Side-chain swaps in a minibinder against a Hymenobacter outer membrane protein

The target was an outer membrane protein beta-barrel domain-containing protein from Hymenobacter.

Target sequence: MKFSAFLLGTALALPLAAAQTSPNKSYVGLNAGASFALGDFGKADYFNNQAGFAKTGLHVALDGAHFFGGGIVGLAGQVAFTDNGRLTAKDLTDQFGPGFTDGFGVAESTLRSDKRYRRLTAMVGPTFMFGGDKLKLEVRGLVGLVHSLGTPTVTVQLEDNDQTLLTQYSSTSTVFGYQAGLGLHYALTPALGVVLRGDYLGASDLSIDNANRTNNAGRLQTKQPVTALNTSLGLTFAFGK

Starting binder: MLKITVKEFKKKLKEQAEKGENLNFFQQLILTLFAEALGVPVDEDPSETLARLKDGDTVIIEMVYDKENDEAKIKVKR

All structures and effects on binding were computed rather than measured.

1. The first candidate carried F26->Y + Q27->L + E62->Q + V64->K. In the binder's second helix, F26 lay against target Y46, F53 and L92, and Q27 hydrogen-bonded to target F47's backbone. In its second strand, E62 touched target F100 and V64 target G99. Predicted affinity improved, and the candidate became the running best. Y26 additionally reached target L87, L27 met target F47 and N49, and Q62 hydrogen-bonded to target G99 and T101. Fuller packing and new hydrogen bonds may both have helped, though no swap was tested alone.

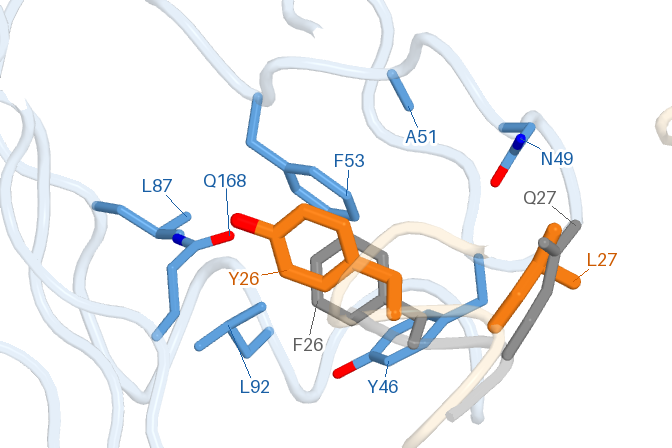
F26->Y and Q27->L near target Y46, N49, F53 and L87, with old side chains gray, new ones orange and target residues blue. Here and below, any dashes link polar atoms that lie close in one sampled model; a bond that most other predictions lack is treated as absent in the text.

2. Q16->P + D70->R altered the binder's first helix and third strand. Q16 had contacted target F47, N48 and N49, while D70 formed a salt bridge with target R86. The pair was a predicted gain for binding and was carried forward. P16 rested on target N49, and R70 only grazed target A89. These reduced contacts did not explain the gain.

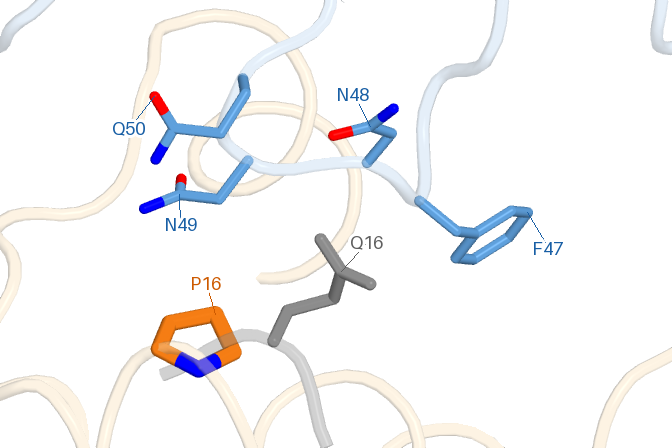
Q16->P beside target F47, N48, N49 and Q50.

3. Next came Y26->I + L29->I + R70->E + K73->I. Binder Y26 had sat among target Y46, F53, L87 and L92, L29 against target V156 and L166, and R70 near target A89; K73 paired with target E159. The swaps greatly weakened predicted binding and were dropped. I29 kept its partners and E70 restored the bridge to target R86, but I26 lost target F53 and L87, and I73 could form no salt bridge. Losing the ring or the lysine's charge plausibly contributed.

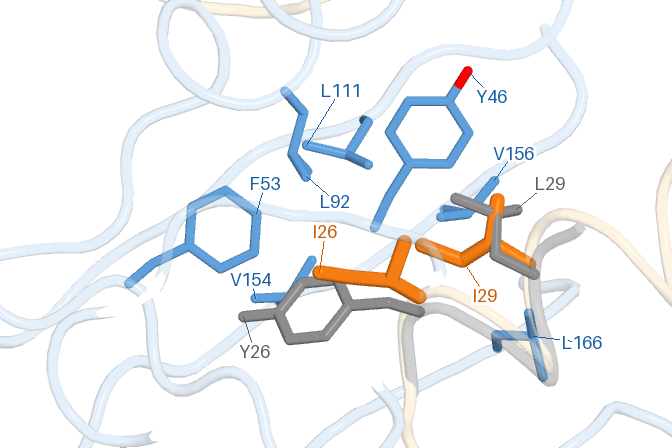
Y26->I and L29->I among target Y46, F53, L92, V156 and L166.

4. In K12->Y + V42->W, binder K12 had leaned on target F47, and loop residue V42 had brushed target N212 and T214. The computed effect on binding was about neutral, and the running best stood. Y12 still met target F47, while W42 reached target L165 and R213. Extra aromatic bulk here apparently offered little.

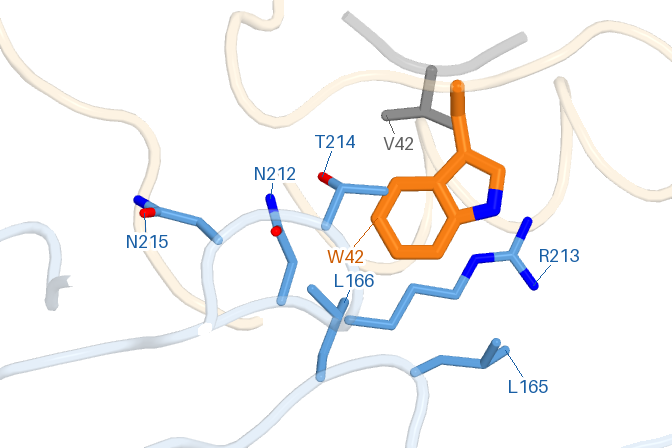
V42->W near target L165, N212, R213 and T214.

5. T32->A + A72->D changed a binder threonine that skimmed target L166 and an alanine that both touched target L111 and shared a backbone hydrogen bond with it. The candidate was predicted to grip about as firmly as the running best and was not kept. A32 had no steady partner; D72 lost the packing but retained the hydrogen bond. Pairing through the backbone may explain why a charge was tolerated.

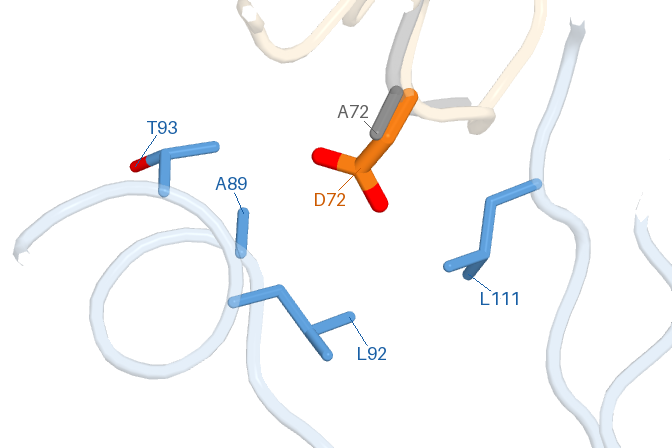
A72->D near target A89, L92, T93 and L111.

6. The next candidate combined I4->K + K64->L + Y65->D + A72->V. The old residues had touched, respectively, target F47, F100, A89 with K90, and L111. Modelled affinity was far lower than that of the running best, which stayed in place. K4 remained on target F47 and V72 gained neighbors, but L64 left target F100 and D65 kept only target A89. Placing charges where an isoleucine and an aromatic ring had packed may have outweighed the additions.

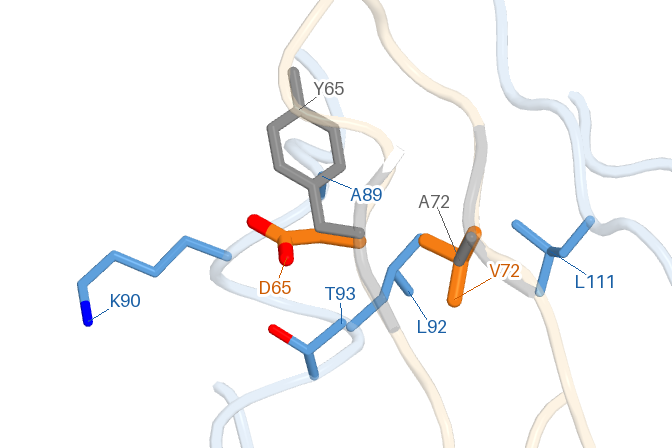
A72->V and Y65->D near target A89, K90, T93 and L111.

7. P16->H + F25->W + L29->W + Y65->V followed. Binder F25 and L29 had covered a strand surface including target V154, V156 and L166, while P16 met target N49 and Y65 target A89 and K90. Predicted affinity was severely compromised, and the swaps were discarded. No reliable binding arrangement emerged, so new contacts could not be assigned. Crowding by the tryptophans and loss of the tyrosine remained conjectures.

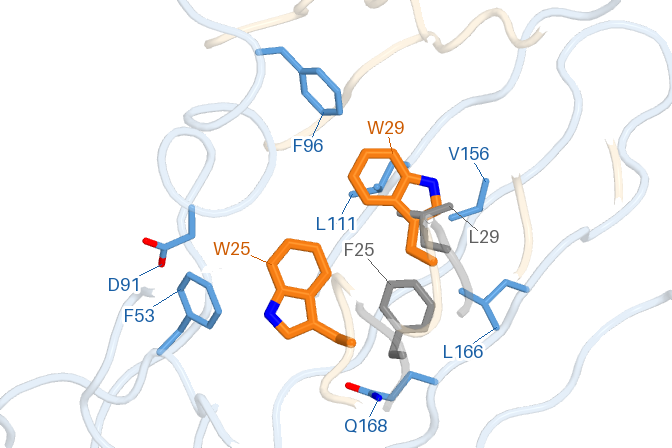
F25->W and L29->W with target F53, V156, L166 and Q168.

8. In L2->I + Y26->L + V42->S + I61->L, binder L2 and I61 had shared target F96, Y26 lay in the cluster around target Y46, and V42 made only glancing contact. The set was a large predicted loss for binding and was not retained. I2 and L61 still met target F96 and S42 stayed peripheral, but I2 traded target F47 for Y46, and L26 missed target L87. As in candidate 3, removing the ring at binder position 26 was a possible cause.

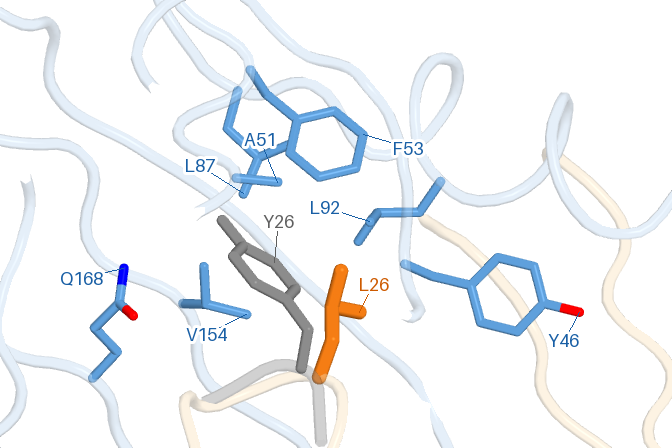
Y26->L among target Y46, F53, L87 and L92.

9. Before E21->T + I74->N, binder E21 had hydrogen-bonded to target N49 and Q50, and I74 had nestled against target S109 and L111. The pair sharply weakened computed binding and was dropped. T21 scarcely reached those partners. N74 kept a backbone hydrogen bond to target S109 and added another bond there, but lost the packing. The new polar contact probably could not repay the losses at the two sites.

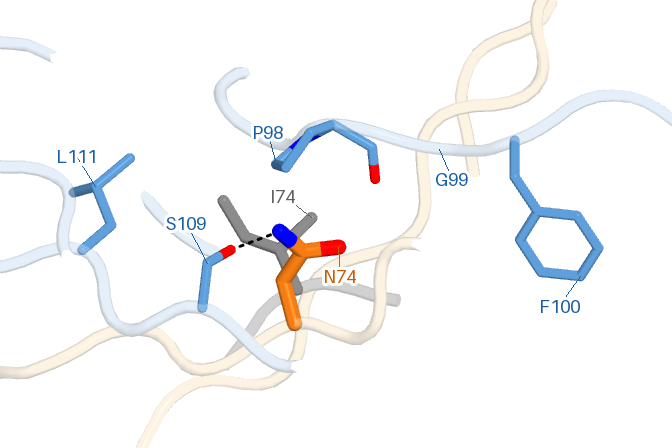
I74->N near target F100, S109 and L111.

10. P16->M + Y65->N replaced the binder proline beside target N49 and the tyrosine against target A89 and K90. The predicted effect was strongly unfavorable, leaving the running best unchanged. The binder could not be placed with confidence, so contacts offered no explanation. Together with candidates 6 and 7, the result suggested that binder position 65 preferred a large ring.

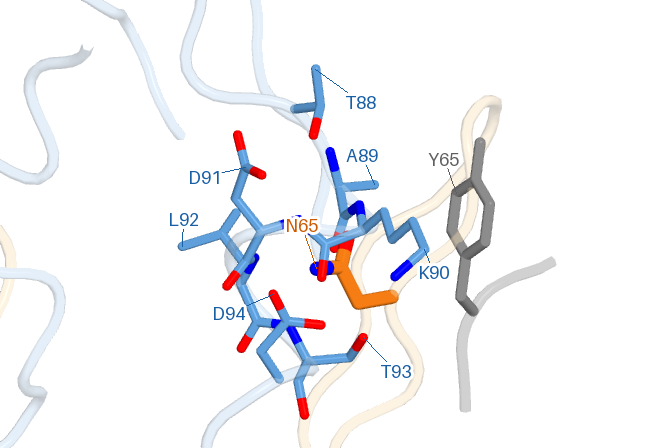
Y65->N, laid onto the earlier design's pose, near target A89, K90 and T93.

11. I4->T + K64->A shortened binder side chains that had touched target F47 and F100, respectively. The candidate was expected to grip less firmly than the running best and was set aside. A64 still met target F100, but T4 had no lasting contact, and binder V76 lost a backbone hydrogen bond to target V106. Thinner hydrophobic cover on target F47 may have contributed.

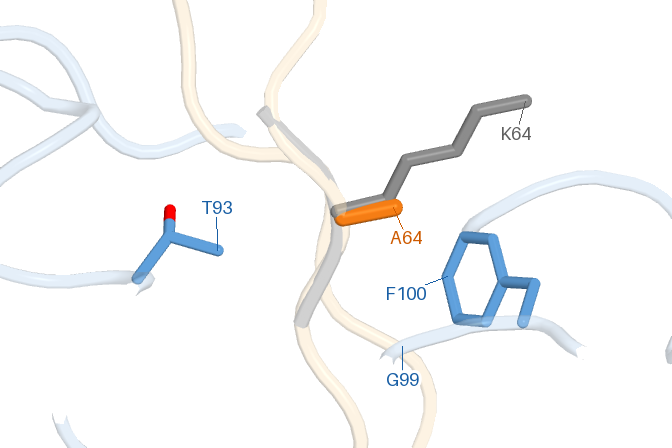
K64->A near target T93, G99 and F100.

12. In E36->M + Y65->W, binder E36 had hovered near target V106, A107, L158 and L165, and Y65 lay on target A89 and K90. Predicted affinity was higher, and the candidate became the running best. M36 settled against target L165 and W65 against target A89. Methionine probably suited that nonpolar patch better than a carboxylate, while tryptophan preserved an aromatic face; their shares could not be separated.

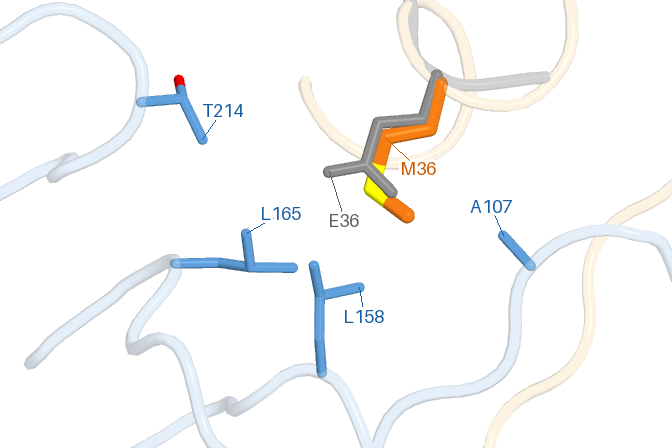
E36->M near target A107, L158, L165 and T214.

13. Next was I30->Y + Q62->W + M63->F + E71->D. Binder I30 and M63 had both touched target Y46 and F96, Q62 hydrogen-bonded to target T101, and E71 paired with target R112. Computed affinity was heavily compromised, and the swaps were dropped. Y30 and D71 kept their partners, but W62 lost the hydrogen bonds, and F63 exchanged target Y46 and T93 for L92. Lost polar bonding or crowding around target F96 could have been responsible.

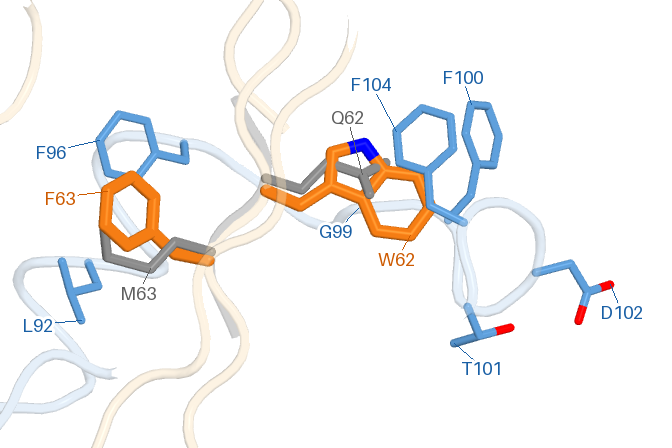
M63->F and Q62->W near target L92, F96, F100, T101 and F104.

14. L23->H + I30->N + Q62->V + V76->Y followed. Binder L23's backbone had bonded to target N210, I30 touched target Y46, F47 and F96, Q62 bonded to target T101, and V76 grazed target F104. This was a large modelled loss for binding and was not kept. Y76 reached target E108, but H23 and V62 lacked the old hydrogen bonds, and N30 lost target F96 while bonding to target Y46's backbone. The missing bonds, or an amide among aromatic rings, were likely costs.

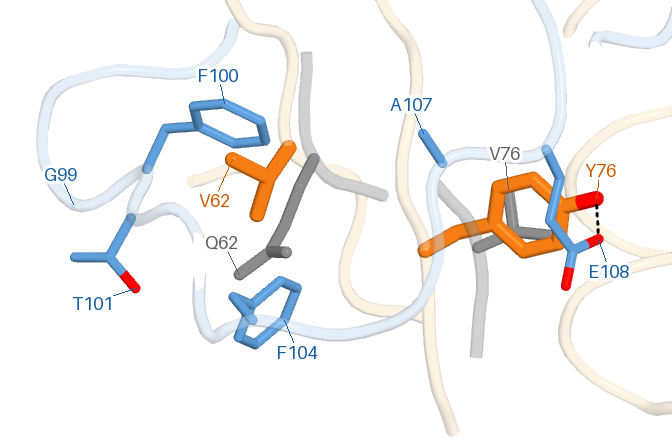
Q62->V and V76->Y near target F100, T101, F104 and E108.

15. In F25->I + E44->Q + Q62->L + R70->W, binder F25 had spanned target V154, V156 and L166 through Q168, and E44 touched target N215 and A217. Q62 bonded to target T101, and R70 sat near the like-charged target R86. The swaps greatly weakened predicted binding and were discarded. The binder shifted: I25 covered less, Q44 disengaged, L62 made no hydrogen bonds, and W70 met target Y46, S109 and L111. The rearrangement obscured any single cause.

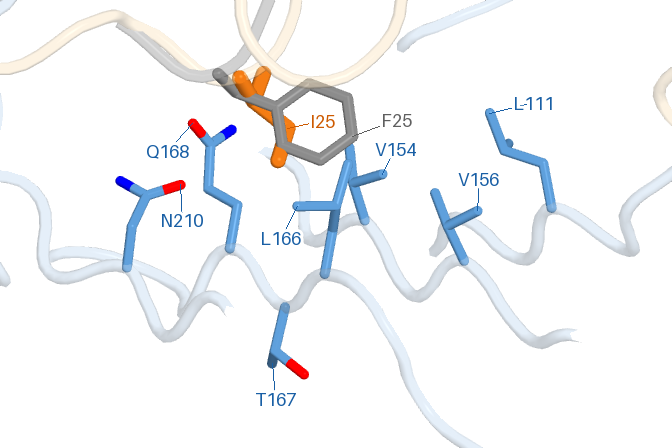
F25->I near target V154, V156, L166, T167 and Q168.

The overall best was candidate 12, which also carried the swaps of candidates 1 and 2. Its interface was modelled with confidence, and its predicted binding was far better than that of the starting binder.

Final binder: MLKITVKEFKKKLKEPAEKGENLNFYLQLILTLFAMALGVPVDEDPSETLARLKDGDTVIIQMKWDKENREAKIKVKR

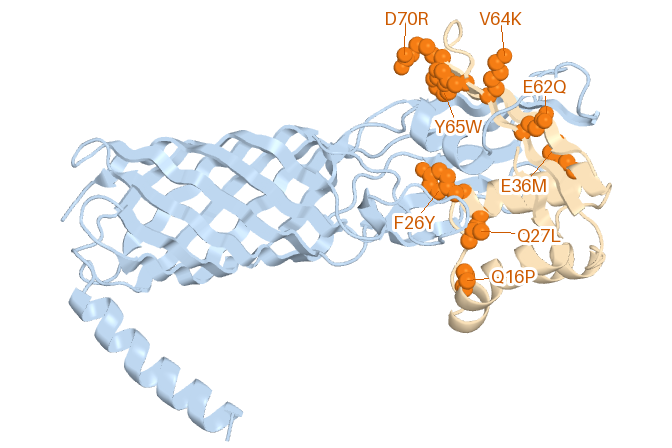
The final complex, with the target pale blue, the binder pale orange and side chains that differ from the start as orange spheres.

The predictions favored a binder that covered target Y46, F47 and F96 with nonpolar side chains, as at binder positions 2, 4, 27, 30 and 63. They favored aromatic rings at binder positions 25, 26 and 65, methionine at 36 against target L165, and glutamine at 62 bonding to target T101. Binder E21 supplied hydrogen bonds to a target loop, while A72 and I74 paired through their backbones with target L111 and S109. Changes at binder positions 12, 32 and 42, and aspartate at 72, could be tolerated. Because swaps always came in groups, each preference remained an inference. Within that limit, the predictions argued against removing the rings, replacing Q62 with a hydrophobic residue, or putting polar side chains at binder positions 4, 30 and 74.